User: The target is an HTH cro/C1-type domain-containing protein from Eubacteriales.

Target sequence: MMNLNEALRMLRHRAGLTQKQLADMLELDRSSYTYYETGKSTPTVPAFKRISDLYGVSMDTMMGESQESLVRAMDASHRMKVLEEGGPRVRRILLQAHGLEREEMRELVCAVRNLWESR

Starting binder: MENEEEIKRLKEEIYKLLEQALEEAEKNGEFTLEMIQYHITFVSIIREIDDPEILKDVIEYLKEKLNE

Structure prediction before any mutation:
């Protein structure tokens, strides 16, 4: 079981984000966000909710899970985003998700590209 | 040993390009929750790709978008 500060640091590293980027999204200076990750302060409920929404991991999950479970939860949440917003072909690929063939990998990348461009 | 080092290097290049794209969005006032979520989604999907030719195609795509 991880402390909240450890979970925040781990999820941010997994997501490929900087502390500055998280601070900017939360409308905090960087040192204030850094204190969340060192455990020197606890996020407010609104800040914690925004972080939860960002990673697609519930607040309960972030407070009670192992490092491995948290990483899987975040990855699964963002794969579900592709499933829900991608076309029927992408949905079929993700629902069959066990050992992707090259063409399925290509389709998945194209779907994520399209979502990324439409944002 | 199946080109794991090449695949790792290609993924690191993609992560750097995605970071650059996110920084450009921040500069352009497009730094939104949705933008960051799509960034995380892209990173998550790239982790699943082990085909170096597909990864090279992604690199070329990102370089072209960053030059627009």

Every structure and outcome here is a computed prediction, not an experimental measurement.

Binder Ala21, in helix 1, only grazes target Trp116. Would the Ala21Asn variant be expected to bind less well than the starting design?

Model: No, comparable binding is predicted, so the start remains the running best. Asn21 rests against Trp116, but binder Ser44 loses its hydrogen bond to target Asp75, among other shifts. Gains and losses may cancel.

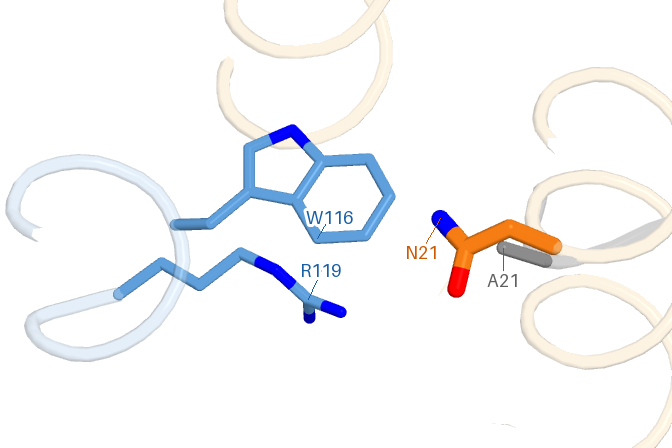
Ala21Asn near target Trp116 and Arg119, with the old side chain gray, the new one orange and target residues blue. In every panel, a dashed line is a polar contact in that particular model; some don't hold up in repeat predictions, and the text doesn't count them.

User: Binder Leu18, in helix 1, has no steady target contact. Is Leu18Phe likely to strengthen predicted binding?

Model: No, it is predicted to weaken it. The variant has no reliable docked position, so contacts cannot explain why. The larger ring may crowd its surroundings.

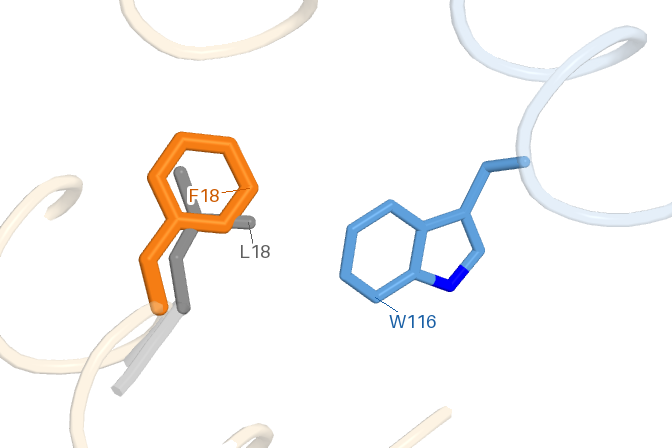
Leu18Phe beside target Trp116.

User: Binder Phe42, in helix 2, lies against target Val112 and Trp116. Sort Phe42Ile by predicted effect: stronger binder, weaker binder or no change.

Model: Weaker binder, as predicted, with an uncertain placement. Isoleucine is still hydrophobic, but probably cannot cover this patch as a flat aromatic ring does.

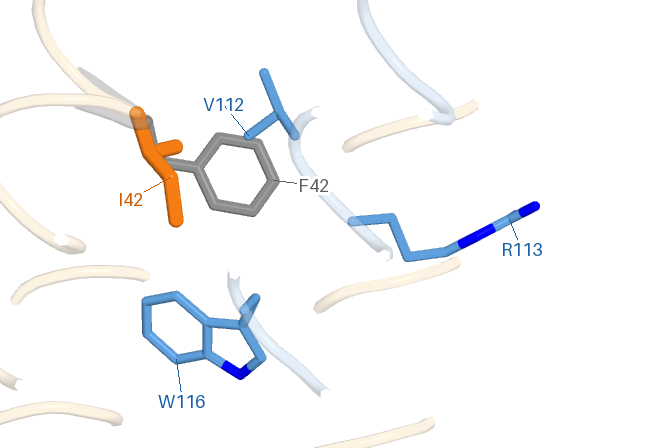
Phe42Ile with target Val112, Arg113 and Trp116.

User: Binder Asp51, in a loop, touches target Met105 and forms a salt bridge with Arg102. Is weaker binding predicted for Asp51Glu?

Model: No, similar binding is expected, and Asp51 stays. Glutamate keeps the salt bridge but leaves Met105, suggesting that the negative charge matters more than side-chain length.

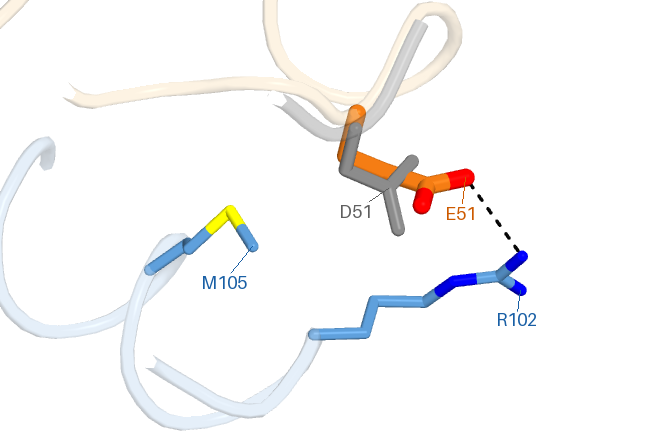
Asp51Glu with target Arg102 and Met105.

User: Binder Ile45, in helix 2, nestles among target Val82, Leu108 and Val112. Is Ile45Lys expected to strengthen binding?

Model: No, it is predicted to weaken it greatly, and no dependable complex emerges. Burying a charge among these hydrophobic residues probably costs it contact with water while offering no partner in return.

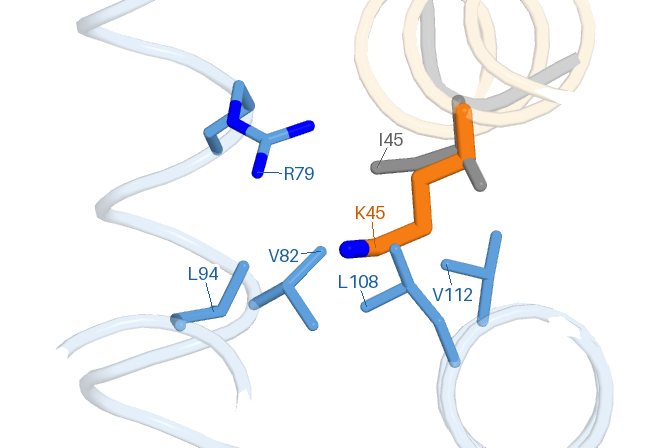
Ile45Lys overlaid on the earlier pose, with target Arg79, Val82, Leu94, Leu108 and Val112.

User: Binder Thr41, in helix 2, touches and hydrogen-bonds to target His78. Is Thr41Ser predicted to be stronger, weaker or unchanged?

Model: Essentially no change is predicted, so Thr41 stays. Serine keeps the hydrogen bond without the packing, so the hydroxyl seems more useful than the methyl group.

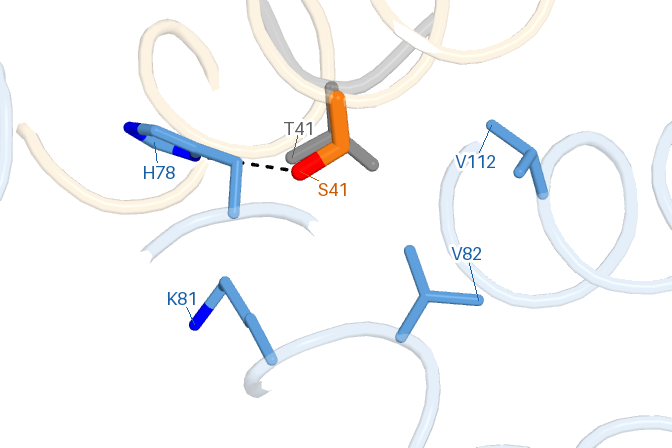
Thr41Ser with target His78, Lys81, Val82 and Val112.

User: Binder Phe31, in a loop, rests on target Gln21, Asp24 and Met25. Would Phe31His be expected to bind less well than the running best?

Model: Yes, weaker binding is predicted, with no clear binding arrangement. A more polar side chain may be less suited to sitting beside Met25.

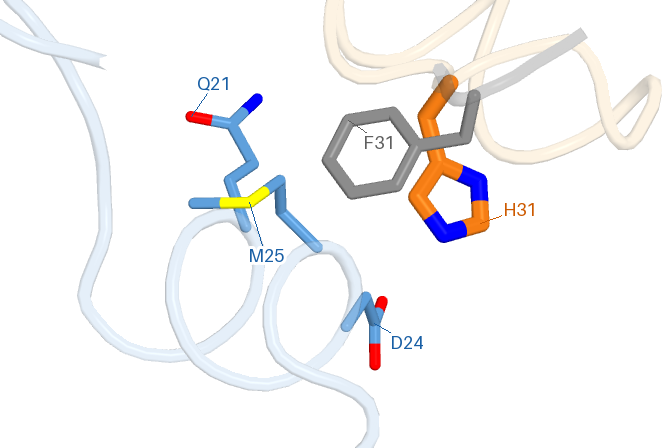
Phe31His with target Gln21, Asp24 and Met25.

User: Binder Leu22, in helix 1, leans on target Gln21. Is Leu22Asn likely to strengthen predicted binding?

Model: No, weaker binding is predicted, along with an unsettled pose. Asparagine is less hydrophobic and a poorer helix former, so it may undermine both the contact and the helix.

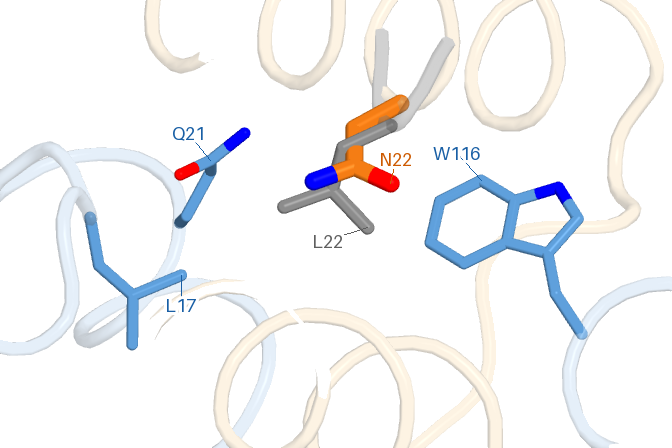
Leu22Asn with target Leu17, Gln21 and Trp116.

User: Binder Ser44, in helix 2, hydrogen-bonds to target Asp75. Which bin is expected for Ser44Arg: stronger, weaker or no change?

Model: A much weaker binder is expected, and the variant cannot be placed with confidence. Arginine could in principle pair with Asp75, but it is probably too long for this space and brings positive charge near target Arg79.

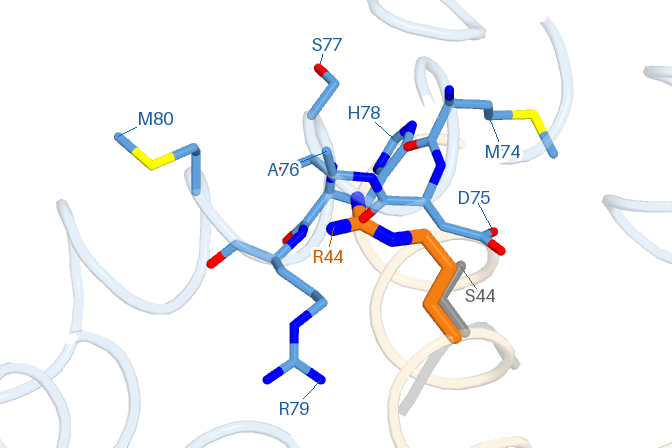
Ser44Arg overlaid on the earlier pose, with the target stretch from Met74 to Met80.

User: Return to binder Phe31, which contacts target Gln21, Asp24 and Met25. Is weaker binding expected from Phe31Leu?

Model: No, far better binding is predicted, and this becomes the running best. Leu31 itself only brushes Gln21. Elsewhere, binder Tyr38 and Thr41 reach target Val82 and binder Leu18 meets target Trp116, while binder Leu33 and Gln37 leave target Leu54. The local contacts don't explain the gain, though a smaller nonpolar residue may let the binder seat differently.

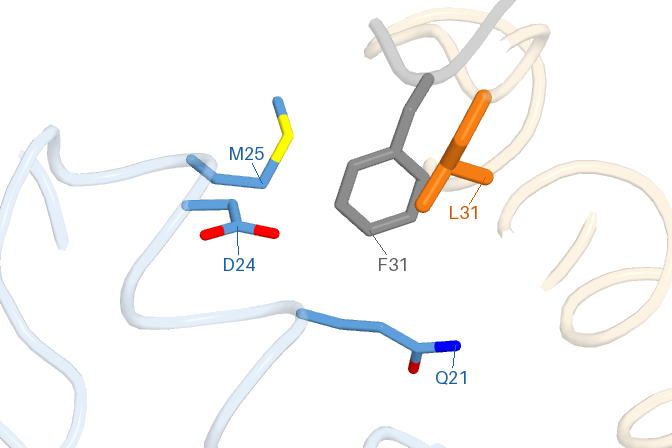
Phe31Leu with target Gln21, Asp24 and Met25.

User: Binder Leu31 now skims target Gln21, and binder Leu62, in helix 3, contacts target Trp116. Is Leu31Arg with Leu62Phe expected to strengthen binding?

Model: No, the pair is predicted to weaken it sharply, leaving no trustworthy pose. Charge in the loop or extra bulk beside Trp116 could be responsible; their effects cannot be separated.

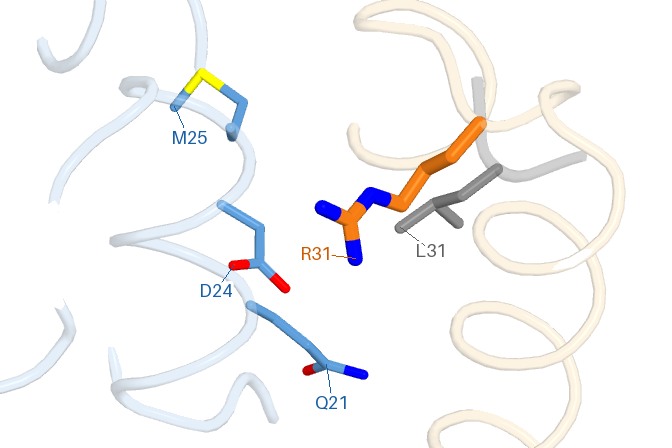
Leu31Arg with target Gln21, Asp24 and Met25.

User: Take binder Leu62 alone, against target Trp116. Sort Leu62Pro by prediction: stronger, weaker or no change.

Model: A far weaker binder is predicted, with no convincing docking. Proline lacks the backbone NH that a helix needs, so it probably distorts helix 3 as well as removing leucine's packing.

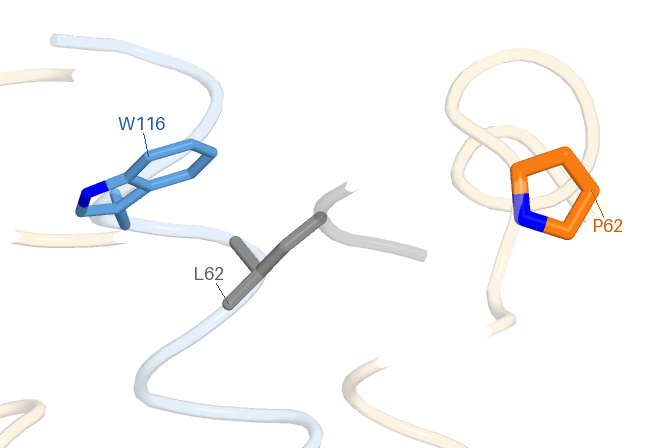
Leu62Pro overlaid on the earlier pose, beside target Trp116.

User: Binder Glu19, in helix 1, barely reaches target Gly16. Binder Ser44 now touches target Asp75 and hydrogen-bonds to Arg79. Would Glu19Gln with Ser44Thr be expected to bind less well than the running best?

Model: No, better binding is predicted, and both mutations carry forward. Gln19 hydrogen-bonds to target Gln21, while Thr44 sits against target Asp75 and His78 without the bonds to Arg79. Binder Leu33 and Gln37 regain target Leu54, although Tyr38 and Thr41 leave target Val82. The new hydrogen bond or threonine's added methyl could each help, but neither is tested alone.

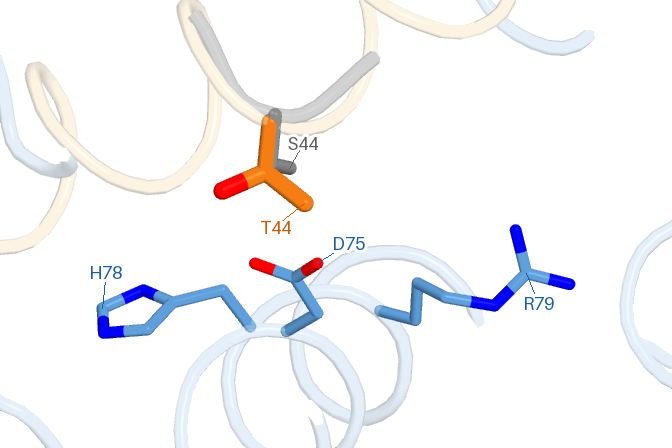
Ser44Thr with target Asp75, His78 and Arg79.

User: Binder Arg47, in helix 2, forms a salt bridge with target Asp75. It also lies along target Arg14, despite their like charges, and hydrogen-bonds to its backbone. Binder Leu62 still touches target Trp116. Is Arg47Val with Leu62Phe likely to strengthen predicted binding?

Model: No, binding is predicted to be much weaker. Val47 hardly touches Arg14 and makes neither polar interaction, while Phe62 keeps contact with Trp116. Losing arginine's bonds is a plausible cause, but Leu62Phe appears in both this and an earlier much weaker pair, so it may contribute.

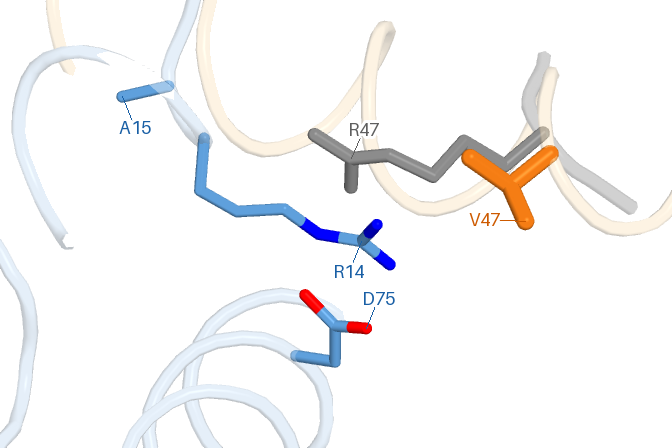
Arg47Val with target Arg14, Ala15 and Asp75.

User: In helix 2, binder Ile40 sits among target Ala15, Leu17, Leu54, Tyr55 and His78, and binder Glu48 forms a salt bridge with target Arg79. Which predicted bin fits Ile40Met with Glu48Ala: stronger, weaker or no change?

Model: Weaker, by prediction. Met40 keeps the same neighbors, whereas Ala48 loses the salt bridge and only grazes target Leu100. Binder Gln37 also loses contact with target Leu54. The missing charge pair may matter, but so may methionine's greater flexibility.

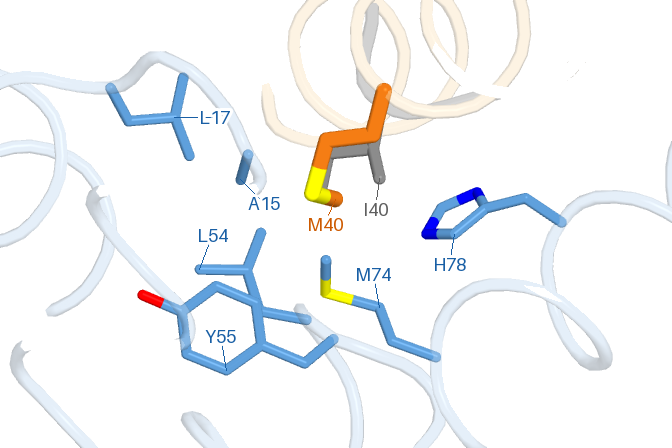
Ile40Met with target Ala15, Leu17, Leu54, Tyr55, Met74 and His78.

User: Binder Ile54, in helix 3, contacts target Arg102, Met105, Arg106 and Val109. Is weaker binding expected from Ile54Val?

Model: No, stronger binding is predicted, making this the running best. Val54 touches only Met105, and binder Glu53 now meets target Arg102, while binder Lys65 loses its salt bridge to target Glu117. The contacts give no clear explanation; the shorter side chain may simply fit more easily.

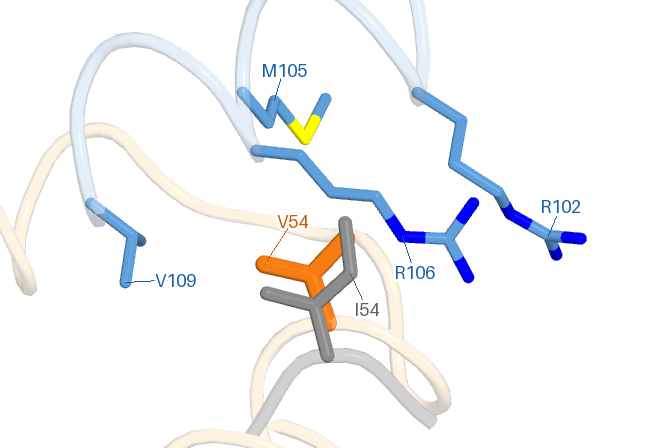
Ile54Val with target Arg102, Met105, Arg106 and Val109.

User: Binder Met35, in helix 2, rests on target Arg119, and binder Val54 on target Met105. Is Met35Gln with Val54Tyr expected to strengthen binding?

Model: No, a large weakening is predicted, so neither is kept. Gln35 scarcely touches Arg119. Tyr54 contacts target Met105 and Arg106, and binder Glu53 leaves target Arg102. Crowding by tyrosine would fit the preference for valine over isoleucine, but losing methionine's packing could also be the cause.

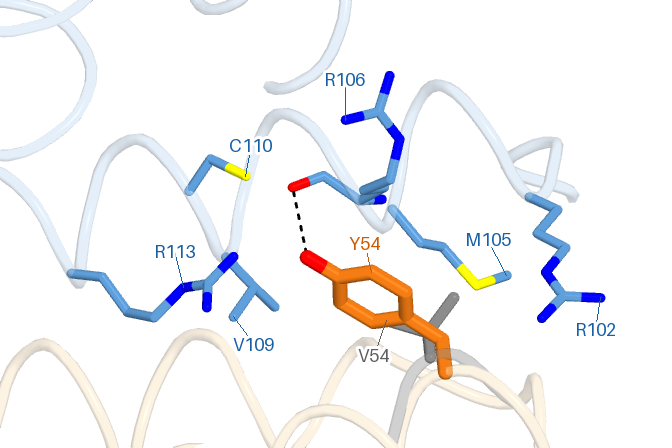
Val54Tyr with target Arg102, Met105, Arg106, Val109, Cys110 and Arg113.

User: Which design is best overall, and what does this target want from a binder?

Model: The best carries Glu19Gln, Phe31Leu, Ser44Thr and Ile54Val. It is predicted to bind far better than the start, with a confidently modelled interface.

Final binder: MENEEEIKRLKEEIYKLLQQALEEAEKNGELTLEMIQYHITFVTIIREIDDPEVLKDVIEYLKEKLNE

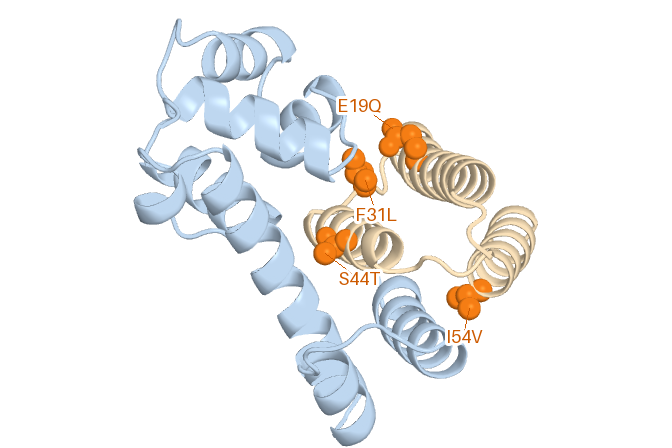
The final complex, with the target pale blue, the binder pale orange and the changed side chains as orange spheres.

The predictions favor a hydrophobic face on binder helix 2. Aromatic Phe42 covers target Val112 and Trp116, and aliphatic Ile45 sits among target Val82, Leu108 and Val112. Binder Ile36 and Ile40 meet target Leu17 and Leu54, though their individual importance is untested. Leucines at binder positions 18 and 62 flank target Trp116, and binder Leu22 rests on target Gln21.

Around that face, the favored design has a hydroxyl at binder position 41 for target His78 and an acid at 51 for target Arg102. It also pairs binder Arg47 with target Asp75, Glu48 with target Arg79, and Gln19 with target Gln21, although those positions change only alongside others.

Modest size is favored at binder positions 31 (leucine), 44 (serine or threonine) and 54 (valine), and more contacts do not always mean better predicted binding. The predictions argue against lysine at 45, arginine at 44, proline at 62, phenylalanine at 18, isoleucine at 42, and polar replacements such as asparagine at 22 or histidine at 31.